Student: The target is a copper(I)-binding protein from Sulfuricellaceae: MLCTLLFSGSNALAKSDNLTVSKAWVRATVPGQEVSGAFMDLTSKTNARLIKAESPVAEIVEIHSMSMQNGVMNMREIKELDLPAGKTIQLAPGGFHIMLINLSKQLKAGDSIPIKLTIKEAGNTDSVISIDAKVK

The starting binder is a nanobody, numbered sequentially along its chain: QVQLQESGGGLVQAGGSLRLSCAASGIDISIALMAWYRQTPGKQRERIAIISFSGVAKYVDSVKGRFTISRDDAKNTMYLQMNSLIPEDTAVYYCNLQGVLISGNGLFWGRGTQVTVSS

Predicted starting complex, target first:
């Protein structure tokens, strides 16, 4: 029986049979700020879709696509994000990301933020993956 | 630089209506969370309505059913339709903008517009 006690560093890692979540982090906020973003890498073994994200620190959570065009950011909510089999999809500033809206508290560097992701996989099954994202 | 300018305040009798506007410059509001706050003398500023990037609105109980927040991203303007006004709605109303991807100061305020509801 091997008991490996590892403390997560600045990058959270969560797995299911088909999904790996790595490099999860959340942007710190200034006092009075009520919105932030969550970022991570998602890799699915099978074709899947990210269809929902939740966190107890935010009343509203939205999945966004984002692009920069001629120095102007264009952002919109999307209802789902494709996760093609075997490809790492980056949720990063300036691209796809998760918005945490109406925060219940200031997010301070070093805090750990729980995030639940709902994934729809082939065969119409949903799975829920819980991660802890470090505030940076 | 980001600037927010409120307009549409004034004096109105109880039961009346006002429409507040908040025009933004220096930022495209499509990338921002927008809210209305109000403040009466001696009290802390209170958020009364918030509207998400996708247009989902939330209200405090004291204004639910009477106030409507909306946004027109093409005009870079947020609105507050205020119906069935009561004297307790008398306050300075502030536009608030929060940008997730703006490093440093991601929190911006307008200068406020006075709303006075007479009995």
């Amino acid at each position: 029986m091997l008991c490996t006690l590892l403390f997560s560093g600045s990058n959270a890692l969560a797995k299911s049979d088909n999904l790996t979540v790595s490099k999860a982090w959340v942007r710190a906020t200034v006092p009075g700020q009520e919105v932030s973003g969550a970022f991570m890498d998602l890799t699915s073994k099978t074709n899947a879709r990210l269809i929902k994200a939740e966190s107890p620190v935010a009343e509203i959570v939205e999945i966004h696509s984002m692009s920069m065009q001629n120095g102007v950011m264009n952002m919109r909510e999307i209802k789902e994000l494709d996760l093609p089999a075997g490809k790492t999809i980056q949720l990063a500033p300036g691209g796809f990301h998760i918005m945490l809206i109406n925060l219940s508290k200031q997010l301070k560097a070093g805090d750990s933020i729980p995030i639940k992701l709902t994934i729809k996989e082939a065969g119409n099954t949903d799975s829920v993956i819980s991660i802890d994202a470090k505030v940076k | 630089q980001v600037q927010l300018q409120e307009s549409g305040g004034g004096l109105v009798q109880a039961g009346g209506s006002l429409r507040l506007s908040c025009a933004a410059s220096g930022i495209d509001i499509s990338i921002a969370l927008m809210a209305w706050y109000r403040q009466t003398p001696g009290k802390q500023r209170e958020r009364i309505a918030i509207i998400s990037f996708s247009g989902v609105a939330k209200y405090v109980d004291s204004v639910k059913g009477r106030f409507t927040i909306s946004r027109d991203d093409a005009k870079n303007t947020m609105y507050l339709q205020m119906n069935s006004l009561i004297p307790e709605d008398t306050a300075v109303y502030y536009c608030n903008l929060q940008g997730v991807l703006i490093s440093g100061n991601g929190l911006f305020w307008g200068r406020g517009t006075q709303v006075t509801v007479s009995s």

Where do they meet?

Tutor: The nanobody covers a hydrophobic patch formed by the target's Val35, Met75, Met99 and Ile101, bordered by acidic Glu34, Glu59 and Glu62. All structures and binding effects here are predictions, not measurements. Each mutant is compared with the reference, the best design so far.

Student: What happens with S52T, F53P and L101N together?

Tutor: The mutant is superior by the score and becomes the reference. In CDR2, Thr52 keeps serine's hydrogen bond to the target's Glu62 and adds packing against Ile60 and Ile101. Pro53 retains phenylalanine's contacts with the target's His64, Met75 and Met99, but not Val35 or Ile101. In CDR3, Asn101 trades leucine's methionine contacts for hydrogen bonds to the target's His97 and Gly94 backbone. This comparison cannot divide the credit among the swaps.

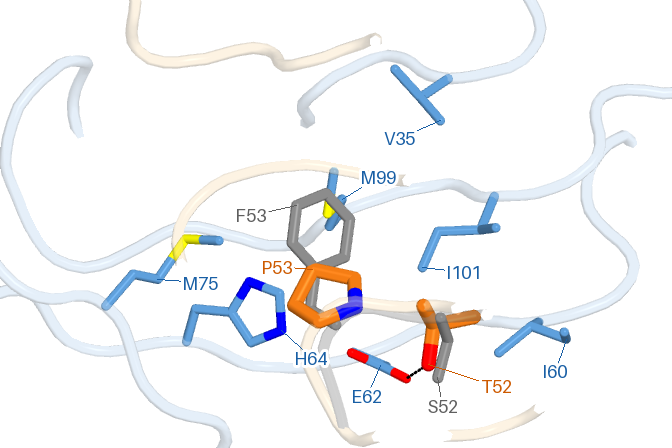
F53P and S52T near the target's Ile60, Glu62, His64 and Met99, with old side chains gray, new ones orange and target residues blue. The close-ups each come from a single predicted structure, whose polar contacts are dashed; the text goes by what most predictions agree on, which may be fewer bonds.

Student: What about Q98L in CDR3?

Tutor: The calculation strongly disfavors it. Gln98 lies against the target's Gln33, Glu34 and Val35 and hydrogen-bonds to the Glu34 backbone. Leucine's side chain cannot make that bond, and no reliable binding arrangement emerges, suggesting that the amide is an anchor.

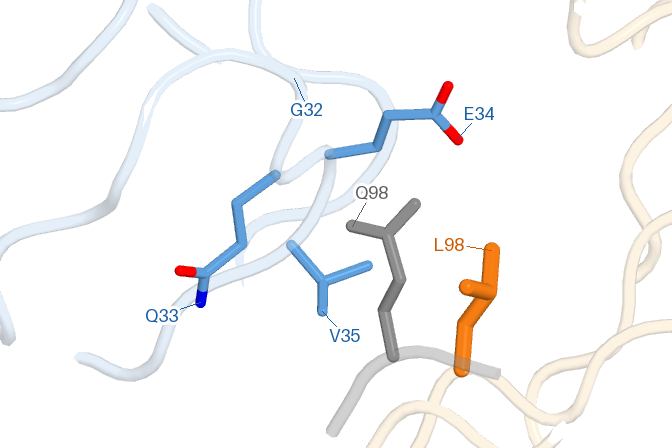
Q98L beside the target's Gln33, Glu34 and Val35.

Student: And D28L in CDR1?

Tutor: The score is essentially unchanged, so the reference stands. Asp28 only grazes the target's Val72, Met73 and Asn74. Leucine rests against Val72, but that hydrophobic contact seems worth little.

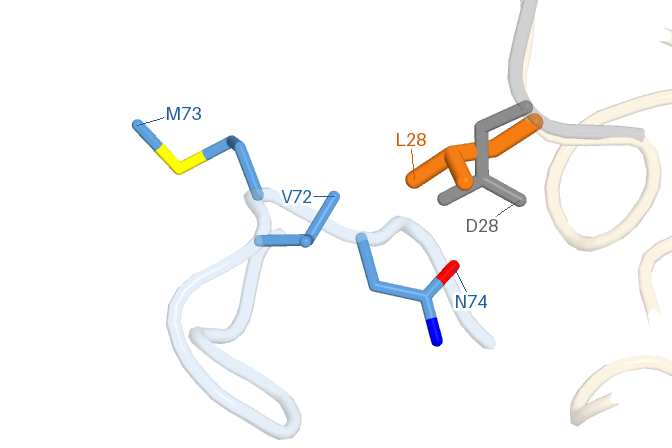
D28L with the target's Val72, Met73 and Asn74.

Student: How does S30F fare, in the same loop?

Tutor: It is about level by the score and is not kept. Ser30 brushes the target's Asn74 and Met75, while phenylalanine lies against both and Met73. More contact does not automatically improve predicted binding.

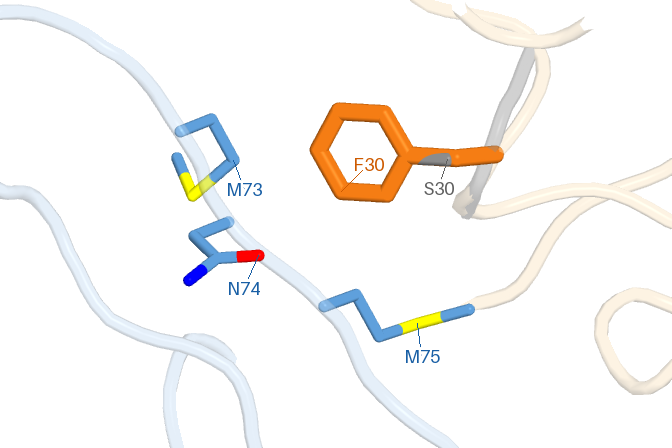
S30F alongside the target's Met73, Asn74 and Met75.

Student: What does T52L do?

Tutor: It is far inferior by the score. Leucine still touches the target's Ile101, but loses Ile60 and the hydrogen bond to Glu62. The binder's Ser54 also loses its bonds to Glu62. A small side chain bearing a hydroxyl probably suits this acidic spot.

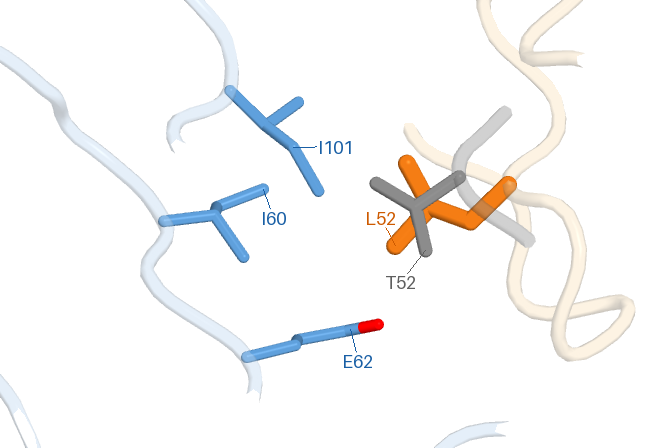
T52L among the target's Ile60, Glu62 and Ile101.

Student: And P53L, next door?

Tutor: This swap is heavily disfavored by the calculation. Leucine meets the same target residues as proline, His64, Met75 and Met99, but the backbone hydrogen bond from the binder's Ser54 to the target's Glu62 disappears. Proline's ring restricts the backbone and may hold the loop in a suitable shape.

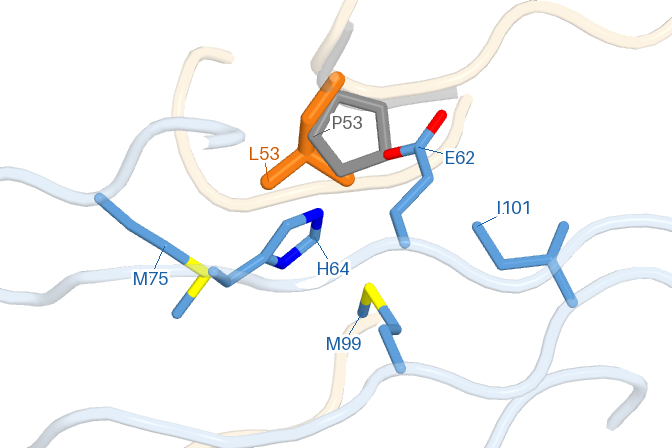
P53L facing the target's Glu62, His64, Met75 and Met99.

Student: What comes of S54G in CDR2?

Tutor: The calculation favors it, making it the new reference. Glycine gives up serine's side-chain hydrogen bond to the target's Glu62 and its contact with Glu77, keeping the backbone bond to Glu62. The contacts alone do not explain the gain. Perhaps glycine accommodates the turn after the binder's Pro53 more easily.

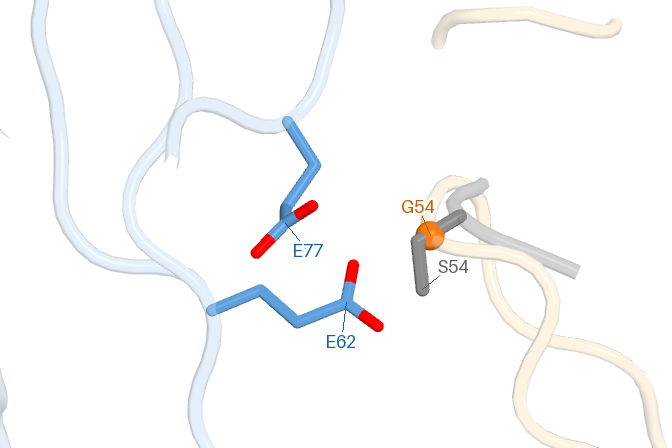
S54G near the target's Glu62 and Glu77.

Student: How about I31T in CDR1?

Tutor: The calculation is indifferent, and Ile31 stays. Both side chains sit against the target's Met75, so a smaller, more polar residue appears tolerable. Elsewhere, the binder's Asn101 switches hydrogen-bond partners from the target's Gly94 and His97 to Arg27, and the binder's Tyr37 loses its bond to Glu34.

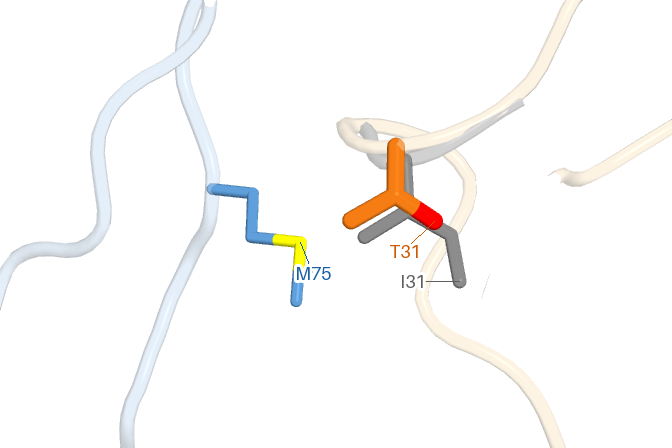
I31T against the target's Met75.

Student: What does P53L do with Gly54 in place?

Tutor: By the score, it is again much inferior. Here proline touches the target's His64 and Met99, whereas leucine touches His64 and Met75. The binder's Asn101 also loses its bonds to the target's Gly94 and His97, though that happens harmlessly with I31T. Loop shape remains a plausible explanation.

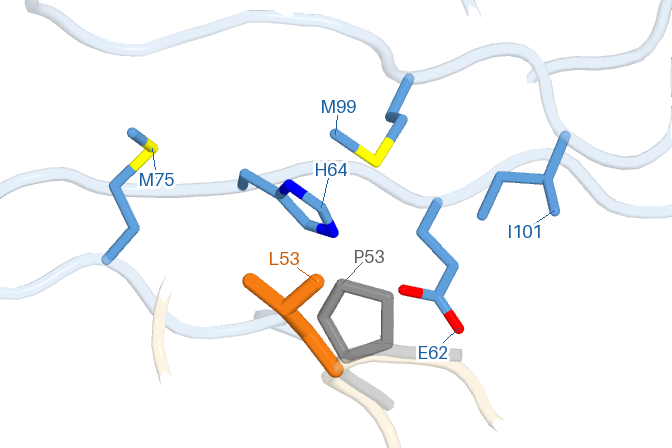
P53L with the target's His64, Met75 and Met99.

Student: And L33M, V56L and L107F combined, one in each CDR?

Tutor: The calculation disfavors the trio by a wide margin. Met33 keeps leucine's contact with the target's Ile101 but loses Val35. Leu56 only skims the target's Ile60, where valine packs. Phe107 sits closer than leucine to the target's Gly32 and Gln33, while the binder's Gly54 loses its bond to Glu62. A poorer fit is plausible, but no single swap can be blamed.

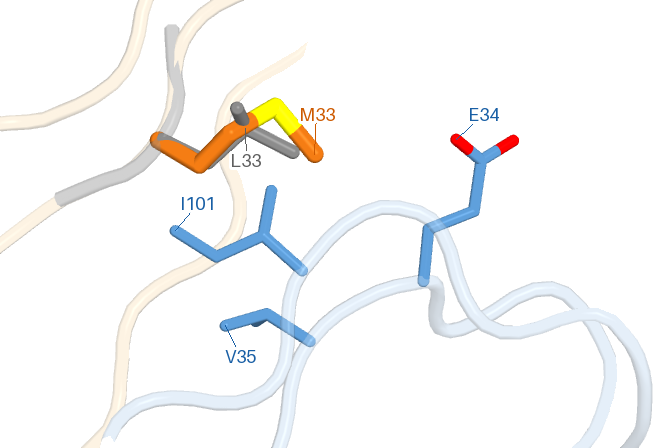
L33M near the target's Glu34, Val35 and Ile101.

Student: What about V56I with G99Y?

Tutor: This pair is superior by the score, and both swaps join the reference. Ile56 preserves valine's packing on the target's Ile60. Tyr99 in CDR3, like glycine, hardly reaches the target's Val35 and Met99. Nearby contacts shift: the binder's Ile102 and Leu107 settle against the target's Gly94 and Gln33, respectively, while the binder's Val100 leaves Val35. CDR3 may be better seated, but either swap could be responsible.

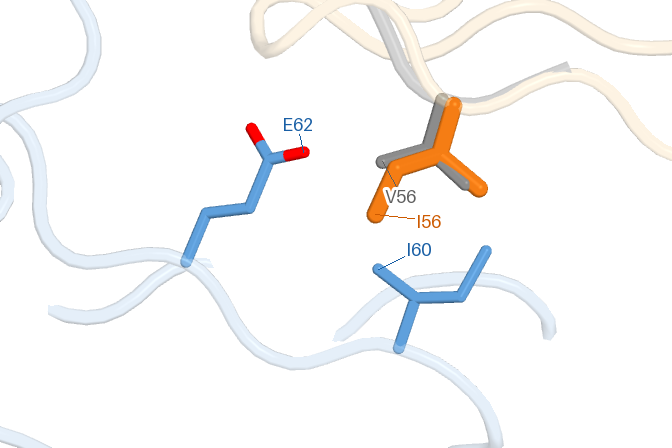
V56I beside the target's Ile60 and Glu62.

Student: What is the effect of Y99W?

Tutor: It is inferior by the score. Tryptophan, like tyrosine, makes only glancing contact with the target. The binder's Val100 regains the target's Val35, and the binder's Leu107 loses Gln33. These shifts offer no clear explanation, though the larger ring may fit the loop less well.

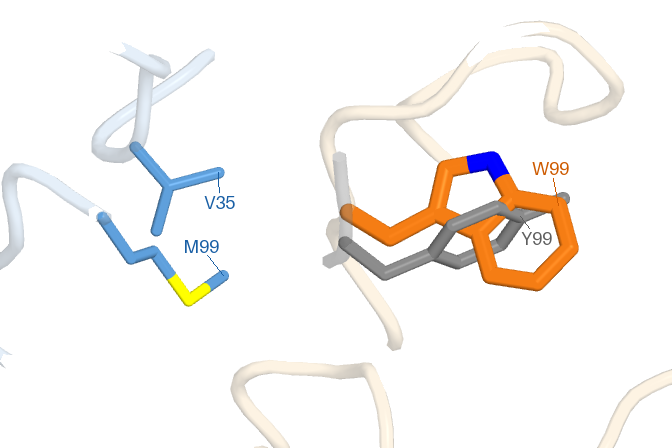
Y99W near the target's Val35 and Met99.

Student: And P53F, restoring the starting residue?

Tutor: The calculation strongly disfavors the reversal. Of proline's target partners, His64, Met75 and Met99, phenylalanine keeps only Met75. The binder's Lys58 also loses its salt bridge to the target's Glu59. This isolates proline's advantage over phenylalanine in the current reference, and suggests that compactness or backbone restraint matters more than hydrophobic bulk.

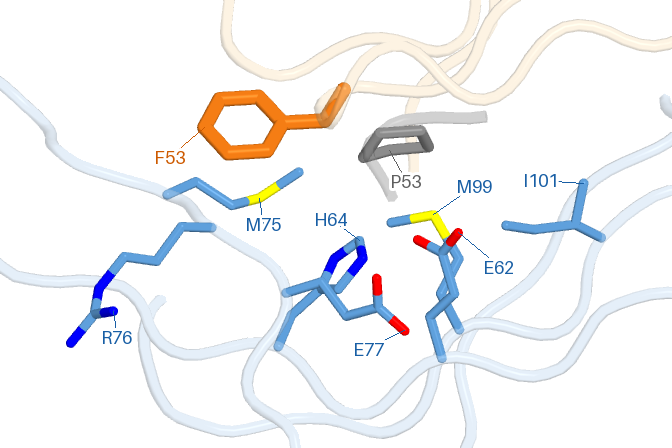
P53F amid the target's Glu62, His64, Met75 and Met99.

Student: How does A32Y in CDR1 turn out?

Tutor: It comes out far inferior by the score. Neither alanine nor tyrosine does more than brush the target's Met75. CDR3 gains backbone hydrogen bonds, while the binder's Val100 shifts from the target's Gly37 to Val35. The contacts leave the penalty unexplained, but the ring may crowd the binder's own loops.

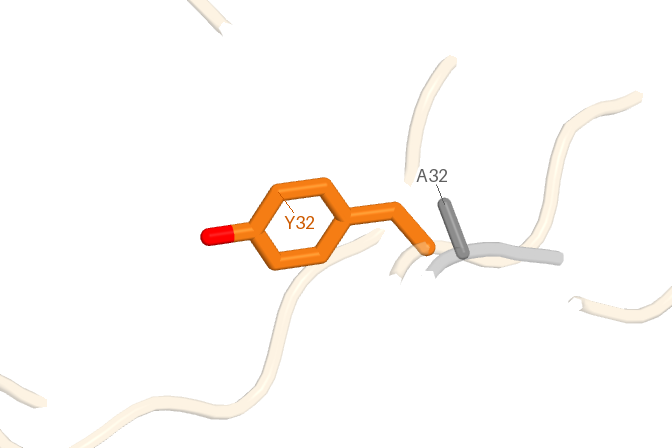
A32Y, with no target residue close enough to be drawn.

Student: And D28S?

Tutor: It is favored by the calculation and becomes the reference. Where Asp28 grazes the target's Met73, serine hydrogen-bonds to Asn74, and the binder's Ile31 now rests against Asn74 too. Since leucine makes no difference here in an earlier reference, the new bond is a likelier explanation than simply removing a charge.

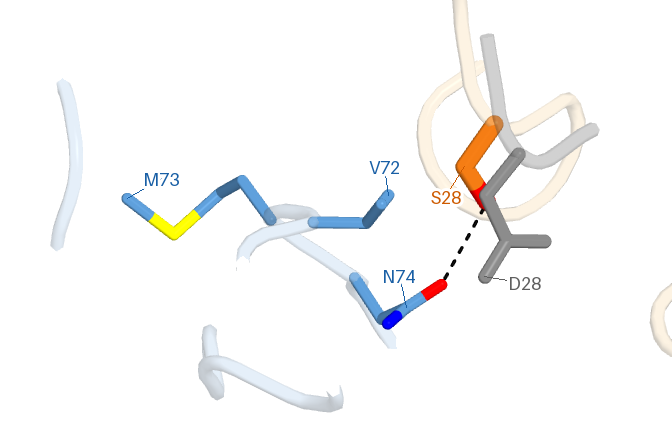
D28S next to the target's Val72, Met73 and Asn74.

Student: Which design is best overall?

Tutor: The one carrying D28S, S52T, F53P, S54G, V56I, G99Y and L101N. It is far superior to the start by the score, and its interface is predicted with confidence: QVQLQESGGGLVQAGGSLRLSCAASGISISIALMAWYRQTPGKQRERIAIITPGGIAKYVDSVKGRFTISRDDAKNTMYLQMNSLIPEDTAVYYCNLQYVNISGNGLFWGRGTQVTVSS

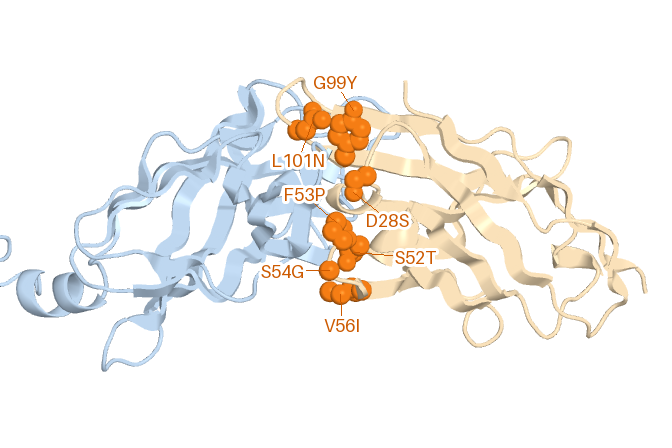
The whole final complex, with the target pale blue, the binder pale orange and side chains that differ from the start as orange spheres.

Student: So what does this target want from a binder?

Tutor: The predictions favor a compact CDR2. Thr52 offers a hydroxyl to the target's Glu62, Pro53 fits against His64, Met75 and Met99, and Gly54 bonds to Glu62 through its backbone. They also favor the Gln98 amide against the target's Glu34 backbone, and a small hydrogen-bonding residue at binder position 28 for the target's Asn74.

Other modelled contacts are less directly tested. The binder's hydrophobic Leu33, Ile56 and Val100 cover the target's Ile101, Ile60 and Val35, respectively, while its positively charged Arg47 and Lys58 pair with the target's Glu34 and Glu59.

On the binder, the predictions argue against leucine at 52 or 98, leucine or phenylalanine at 53, tyrosine at 32 and tryptophan at 99. Extra hydrophobic bulk at 28 or 30 brings no computed benefit. Overall, they favor close fit and well-placed hydrogen bonds over larger side chains.